Q: What is the target, and where does the binder sit?

A: It is a DUF1858 domain-containing protein. An antibody Fv covers a site made of helices and loops, with both hydrophobic and charged side chains. All structures and binding outcomes here come from computation, and none from measurement.

Q: Here is the target sequence: MKVTEKTTLKKILNKKNVEEILAKNGVPCLSCPMAQFEIDKLEIGEVCKMYDLDLEKILKELNLPDGRRVKNNG

And here is the starting Fv: VH: DVQLQESGPSLVKPSQTLSLTCSVTGDSITSGRWSWIRKFPGNRLEYMGYVFYDGSAYYNPSLKSRISITRDTSKNQYYLDLNSVTTEDTATYYCANGALFYWGQGTLVTVSA VL: DIVLTQSPATLSVTPGNSVSLSCRASQSVYAALHWYQQKSHESPRLLIKAANQLFSGIPSRFSGSGSGTDFTLSINSVETEDFGMYFCQQYYVAPYTFGGGTKLEIK

Modelled complex:
């Protein structure tokens, strides 16, 4: 699934290891009780606007292949 | 530029409800989260809660039976109501945007008989 | 709740010298930590967002570092207008919490 600025947080959390990527970029905890009533509605673009975060960088990291992170020297 | 300004009484009697207004300019409260924070004498800051743009709210559990945060999108204002106040609720009250980047000037509320 | 412990409580410095202020979290907050300055009778002023990102309009002598549980605010060549209170604030898990503050004062 390709993550865009309009992808909801709930859909993003279905991807493996996504919470750590988000948290390392300054996004608050999304699996916590406070976030649960918002994750169906908030889009990643809105979160990045709210916290003034680099949306392009975050989207690039979120769209990296999970099983293909080995450097290619080739 | 986002600007926030608190308004309301500076003196409230014990057992009454403390009611404050935050007026927001430069952004619409129909998006994001909108927060209340207070600072006690002695420099202790407490996050009180926020209202989400759809009208739902998060409250600090320490306050949840006494606090209400509501909004009026037609006025671009949101509100704090704190019930059954005691002298321990004496503090400077701030409104702020959801990320806590921009804060109001603060309003000192004294709870005294 | 996540406890933020700031040290030292008071830091005396001669203008022109550099200082570092510590904030330690009781559990990981990753990069979800802000640093604020608050002078007497003023609102908190955001200095550093997301652990290490300088906020717009803040002098570059301020910098933030750290992640997880250990965070540092550094002020290179302290100026007289820098004296006041400094707070860290975590926003990883609600309720958001603040440190007890470090008072930066003239030596």
């Amino acid at each position: 699934m390709k993550v865009t600025e309009k992808t909801t947080l709930k859909k993003i959390l279905n991807k493996k290891n996504v919470e750590e990527i988000l948290a390392k970029n300054g996004v608050p905890c999304l699996s916590c009780p406070m976030a649960q009533f918002e994750i169906d509605k908030l889009e990643i673009g809105e979160v990045c606007k709210m916290y003034d975060l680099d949306l392009e960088k975050i989207l690039k990291e979120l769209n990296l292949p999970d099983g293909r992170r080995v450097k290619n020297n080739g | 530029d986002v600007q926030l300004q608190e308004s309301g009484p500076s003196l409230v009697k014990p057992s009454q409800t403390l009611s404050l207004t935050c007026s927001v300019t430069g952004d619409s409260i129909t998006s994001g989260r909108w927060s209340w924070i207070r600072k006690f004498p002695g420099n202790r800051l407490e996050y009180m809660g926020y209202v989400f743009y759809d009208g739902s709210a998060y409250y600090n559990p320490s306050l949840k039976s006494r606090i209400s945060i509501t909004r009026d999108t037609s006025k671009n204002q949101y509100y704090l109501d704190l019930n059954s106040v005691t002298t321990e609720d004496t503090a400077t009250y701030y409104c702020a945007n959801g990320a806590l980047f921009y804060w109001g000037q603060g309003t000192l509320v004294t709870v005294s008989a | 709740d996540i406890v933020l412990t700031q040290s030292p409580a008071t830091l005396s410095v001669t203008p022109g010298n550099s200082v570092s202020l510590s904030c330690r979290a009781s559990q990981s907050v990753y990069a979800a930590l802000h640093w604020y300055q608050q002078k007497s009778h003023e609102s908190p002023r955001l200095l550093i967002k997301a652990a290490n990102q300088l906020f717009s309009g803040i002098p570059s002598r301020f910098s933030g570092s750290g992640s997880g549980t250990d965070f540092t605010l550094s002020i290179n060549s302290v100026e007289t207008e820098d004296f006041g209170m400094y707070f860290c604030q975590q926003y990883y898990v609600a309720p958001y919490t603040f440190g007890g503050g470090t008072k930066l004062e003239i030596k």

How are residues named?

A: Binder residues carry HC or LC, for heavy or light chain, and are numbered sequentially along each chain. All others belong to the target. Each design is built on the best design so far and compared with it.

Q: What happens with HC Tyr50Trp, HC Phe101Arg and LC Tyr92Trp together?

A: Predicted binding is greatly reduced, and no reliable pose emerges. Originally, HC Tyr50 hydrogen-bonds to Glu38, HC Phe101 lies against Tyr51 and Asp52, and LC Tyr92 covers Ala23, Pro28 and Cys29. Bulkier rings or the new charge may fit poorly, but their effects cannot be separated.

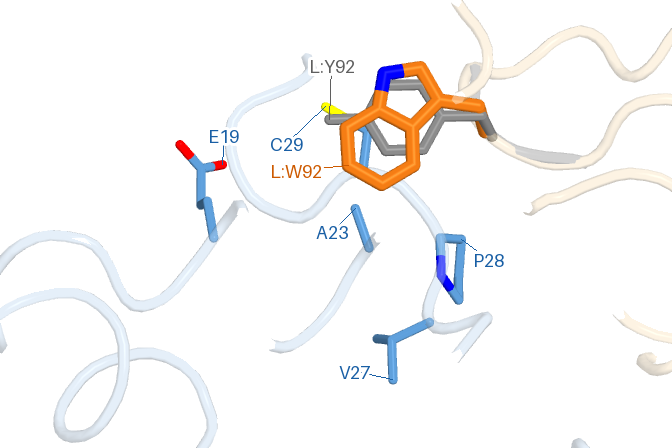
LC Tyr92Trp is overlaid on the earlier pose near Ala23, Pro28 and Cys29, with the old side chain gray, the new one orange and target residues blue. These views use one predicted model apiece and draw its polar contacts as dashes; a bond that most other predictions lack is treated as absent in the text.

Q: And HC Tyr50Pro, HC Tyr53Glu, LC Tyr30Gln and LC Tyr91Phe?

A: This design falls far behind in the prediction, with its placement uncertain. Phenylalanine lacks the hydroxyl with which LC Tyr91 probably bonds to the Gly26 backbone. The other mutations remove rings near Met34, Leu42 and Ala23, and proline may distort HC CDR2, so several causes are possible.

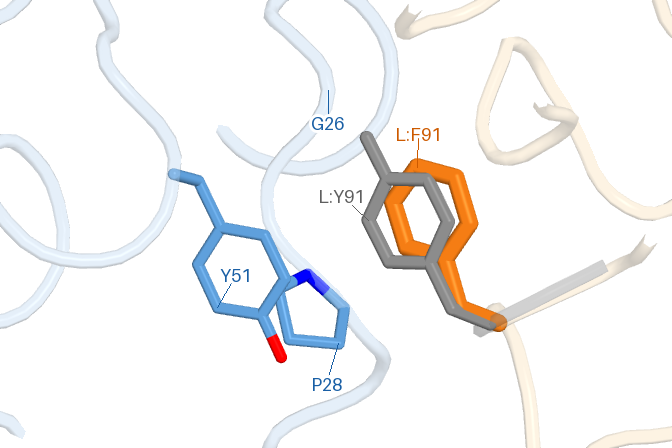
LC Tyr91Phe is overlaid on the earlier pose beside Gly26, Pro28 and Tyr51.

Q: What about LC Tyr91Arg alone?

A: Predicted affinity is much lower, with no dependable pose. Besides its hydrogen bond, this CDR3 tyrosine rests against Gly26, Pro28 and Tyr51. A flexible, charged arginine is presumably a poor substitute on that largely nonpolar surface.

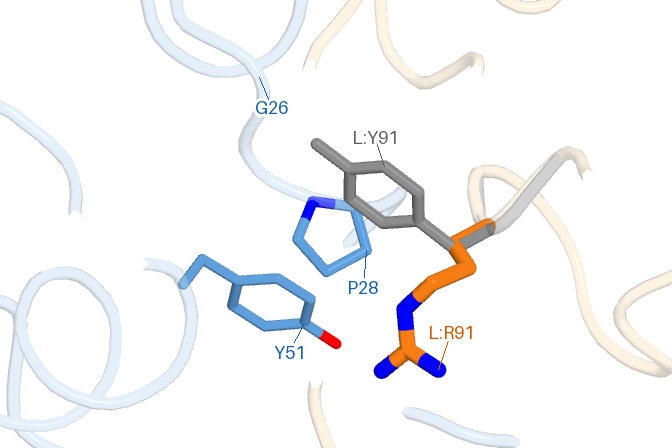
LC Tyr91Arg is overlaid on the earlier pose near Gly26, Pro28 and Tyr51.

Q: How does LC Tyr96Arg fare?

A: Predicted binding is sharply reduced, and the complex cannot be modelled with confidence. LC Tyr96, also in CDR3, touches Met34. Methionine suits an aromatic neighbor and offers nothing to balance a positive charge, which may explain the loss.

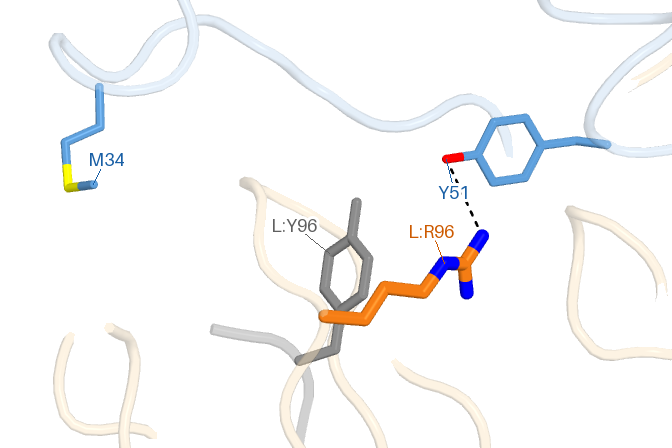
LC Tyr96Arg is shown with Met34 and Tyr51.

Q: What follows from HC Ser56Asp, LC Ala31Val and LC Tyr91Ile?

A: The design comes out far behind in the prediction and has no trustworthy pose. HC Ser56 only grazes Phe37, and LC Ala31 only grazes Ala23, Lys24 and Gly26. Losing the ring and hydroxyl of LC Tyr91 is the likeliest cause, though it is not isolated here.

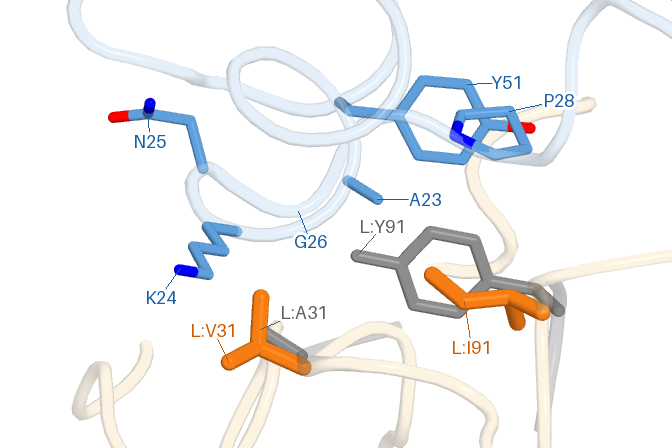
LC Tyr91Ile and LC Ala31Val are overlaid on the earlier pose near Ala23, Gly26, Pro28 and Tyr51.

Q: What does HC Phe52Leu do?

A: Predicted binding is essentially unchanged, so the starting design stays. The CDR2 phenylalanine touches Glu38 and Leu42, while leucine keeps only Glu38. In this pose, a smaller hydrophobic side chain apparently suffices.

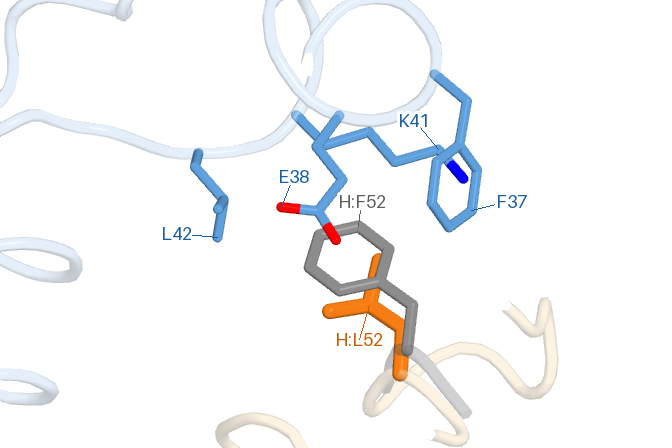
HC Phe52Leu is shown with Phe37, Glu38, Lys41 and Leu42.

Q: And LC Ala31Gly?

A: Predicted affinity is lower, and the pose becomes uncertain. The alanine makes only light contact around Ala23, Lys24 and Gly26, so glycine may cost more by loosening LC CDR1 than by removing a methyl group.

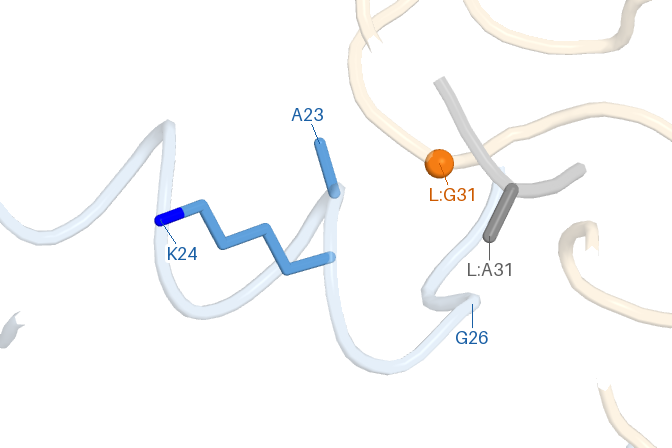
LC Ala31Gly is shown beside Ala23, Lys24 and Gly26.

Q: What about HC Arg33Phe, HC Tyr58Phe and LC Tyr92Phe?

A: Predicted binding is improved, making this the best design so far. In CDR1, HC Arg33 gives up a salt bridge to Glu38 and a hydrogen bond to Tyr51, and its replacement lies against Met50 and Tyr51. HC Phe58 meets Gln36 instead of Met34. LC Phe92 retains the tyrosine's contacts, including a backbone hydrogen bond with Cys29.

The pose also shifts: HC Tyr50 and HC Phe52 leave Glu38, HC Phe52 and HC Tyr53 reach Met50, and HC Asp54 ends up near the like-charged Glu38. Hydrophobic contact around Met50 may outweigh the lost polar bonds, but no single mutation can take the credit.

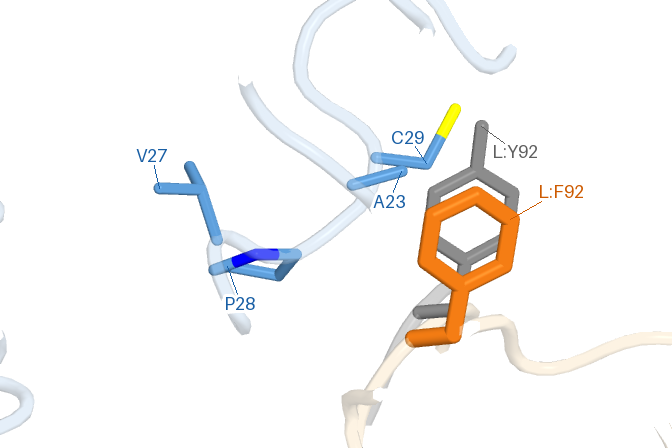
LC Tyr92Phe is shown with Ala23, Val27, Pro28 and Cys29.

Q: What does LC Ala94Met do?

A: It comes out ahead in the prediction and is kept. The alanine just brushes Met34, while methionine brushes Gln36 as well, and HC Phe58 moves from Gln36 to Met34. The longer side chain may help enclose Met34, although its own contacts are light.

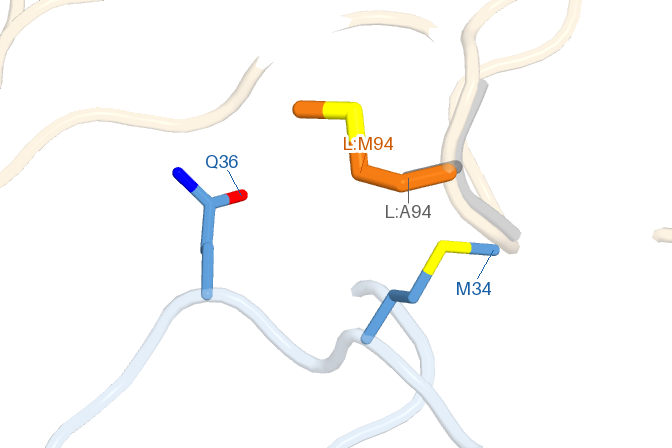
LC Ala94Met is shown near Met34 and Gln36.

Q: How do HC Gly32Leu, HC Tyr50Thr, LC Tyr30Trp and LC Phe92Tyr fare together?

A: Predicted affinity is lower, so they are dropped. HC Leu32 gains a hold on Met50, and LC Trp30 reaches Glu20 as well as Ala23. However, HC Thr50 loses the tyrosine's contact with Gln36, LC Tyr92 leaves Ala23, and HC Phe52 trades Met50 for Gln36. These mixed changes point to no clear cause.

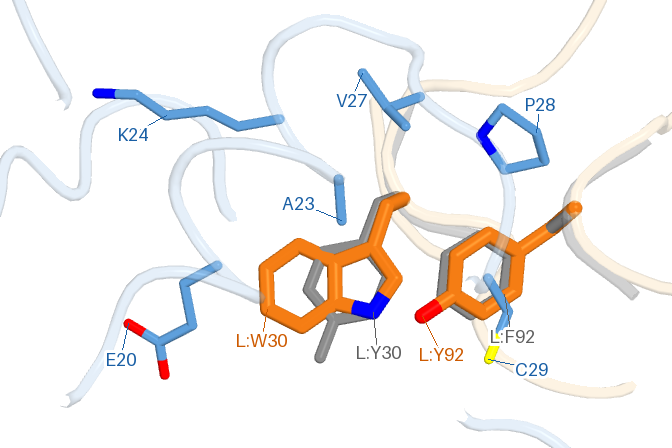
LC Phe92Tyr and LC Tyr30Trp are shown near Glu20, Ala23, Pro28 and Cys29.

Q: And HC Ala57Thr, HC Leu100Gly, HC Phe101Leu and LC Ala32Val?

A: Predicted binding is improved, and all four are carried forward. LC Ala32 has no lasting target contact, whereas valine nestles against Ala23, Gly26, Val27 and Pro28. Filling that nonpolar space is a plausible source of the gain, though it is not tested alone.

HC Leu101 preserves the contacts with Tyr51 and Asp52, HC Thr57 skims Gln36, and HC position 100 still makes no stable contact. LC Met94 settles onto Met34, while HC Ala99 leaves Tyr51 and LC Phe92 leaves Ala23.

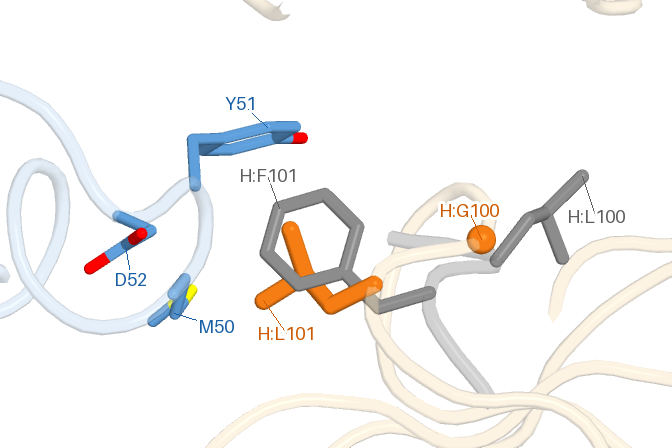
HC Phe101Leu and HC Leu100Gly are shown with Met50, Tyr51 and Asp52.

Q: What happens with HC Phe33Asn?

A: Predicted affinity is far lower. The ring covers Met50 and Tyr51, but the small, polar asparagine scarcely reaches Tyr51, and LC Tyr96 loses a hydrogen bond to that same residue. New contacts elsewhere, including a backbone hydrogen bond from HC Thr57 to Gln36, do not compensate. This suggests the patch needs a large hydrophobic partner.

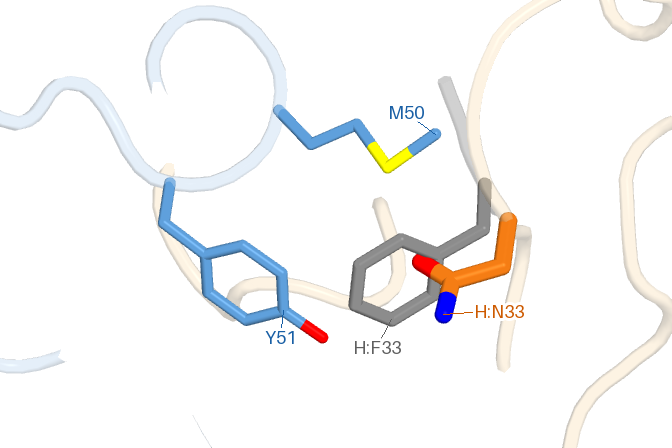
HC Phe33Asn is shown beside Met50 and Tyr51.

Q: What about HC Phe58Tyr, LC Ala50Gly and LC Met94Thr?

A: The prediction puts this design far behind. HC Tyr58 still touches Met34, but the shorter LC Thr94 only grazes it. LC Gly50 keeps a light contact with Gly26 and loses those with Asn25 and Leu53. Thinner cover over Met34 would fit the earlier gain from methionine, though any of the three may contribute.

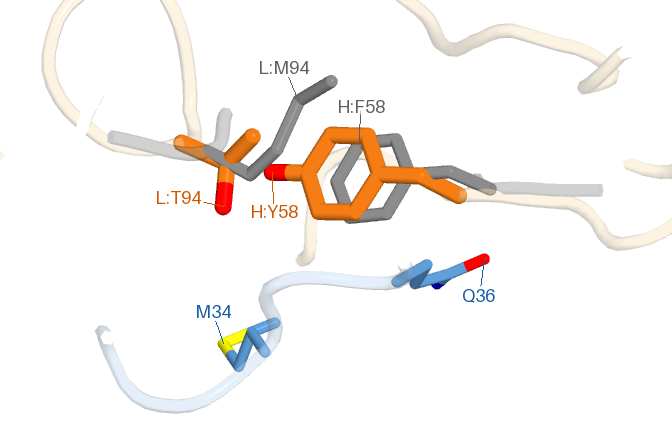
HC Phe58Tyr and LC Met94Thr are shown with Met34 and Gln36.

Q: And HC Tyr50His?

A: Predicted affinity is higher, and this becomes the best design so far. The tyrosine rests against Gln36, while histidine has no consistent target contact, and HC Phe52 loses Met50. The contacts do not explain the gain.

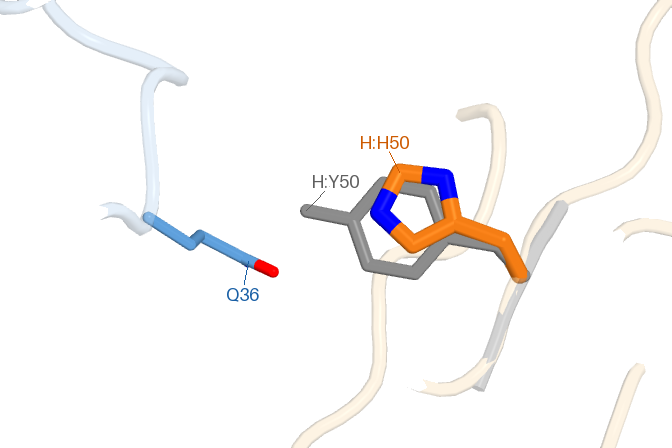
HC Tyr50His is shown near Gln36.

Q: What do HC Phe33Arg, HC Phe58Tyr and LC Phe92Tyr do?

A: Predicted binding is greatly reduced when these starting residues return. HC Arg33 hydrogen-bonds to Tyr51, but loses the ring's hydrophobic contacts and does not recover its salt bridge to Glu38. HC Tyr58 leaves Gln36 and merely brushes Met34, while LC Tyr92 keeps the same contacts. The asparagine result makes HC position 33 the leading suspect.

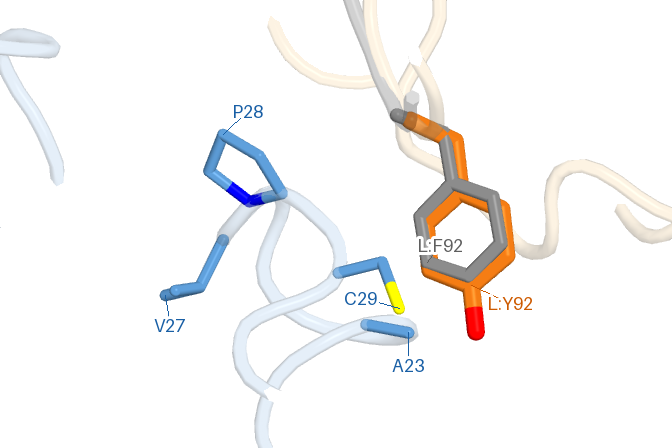
LC Phe92Tyr is shown beside Ala23, Val27, Pro28 and Cys29.

Q: How about HC Asp54Asn, HC Thr57Asp, HC Leu101Ile and LC Ala31Pro?

A: The design comes out behind in the prediction and is not kept. HC Asn54 replaces a like-charge approach to Glu38 with a hydrogen bond, and HC Tyr53 bonds to Glu38 too. HC Asp57 gains a backbone hydrogen bond to Gln36, and HC Ile101 touches Tyr51 instead of Asp52. However, LC Pro31 loses the alanine's backbone hydrogen bond with Ala23. Proline has no amide hydrogen and constrains the loop, which may outweigh the new bonds.

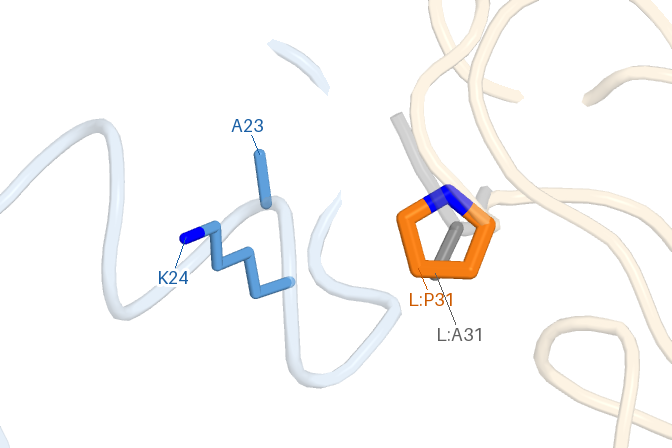
LC Ala31Pro is shown with Ala23 and Lys24.

Q: Which design is best overall?

A: The one that adds HC Tyr50His, whose predicted binding is greatly improved over the start, with a confidently modelled interface. It also carries HC Arg33Phe, HC Ala57Thr, HC Tyr58Phe, HC Leu100Gly, HC Phe101Leu, LC Ala32Val, LC Tyr92Phe and LC Ala94Met.

Its sequence is: VH: DVQLQESGPSLVKPSQTLSLTCSVTGDSITSGFWSWIRKFPGNRLEYMGHVFYDGSTFYNPSLKSRISITRDTSKNQYYLDLNSVTTEDTATYYCANGAGLYWGQGTLVTVSA VL: DIVLTQSPATLSVTPGNSVSLSCRASQSVYAVLHWYQQKSHESPRLLIKAANQLFSGIPSRFSGSGSGTDFTLSINSVETEDFGMYFCQQYFVMPYTFGGGTKLEIK

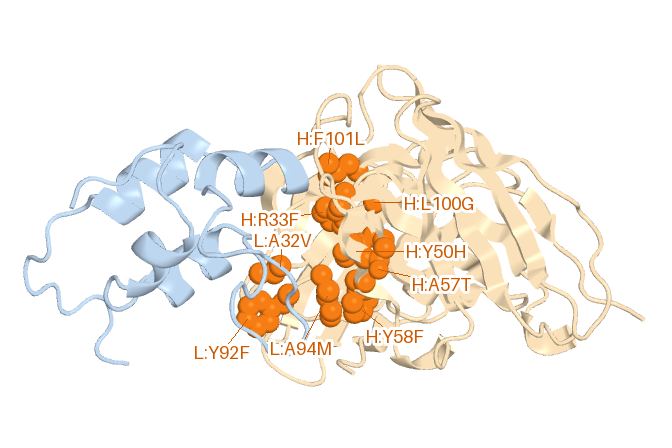
The final complex has the target in pale blue, the binder in pale orange and the side chains that differ from the start as orange spheres.

Q: What does this target want from a binder?

A: The predictions favor hydrophobic cover, supported by hydrogen bonds to the target's backbone. Met50 and Tyr51 suit phenylalanine at HC position 33. The Gly26 to Cys29 loop suits LC Tyr91, whose replacement always accompanies a large predicted loss, along with LC Val32 and LC Phe92, though those two arrive only in groups. Met34 suits a long nonpolar side chain at LC position 94.

LC Tyr96 bonds to Tyr51, LC Ala31 bonds to the Ala23 backbone, and the framework residue LC Lys49, never varied, forms a salt bridge with Asp52. Histidine is favored over tyrosine at HC position 50, for unclear reasons.

The predictions disfavor arginine at LC positions 91 and 96, asparagine and probably arginine at HC position 33, and glycine and possibly proline at LC position 31. Extra polar bonds to Glu38 or Gln36 do not by themselves ensure higher predicted affinity.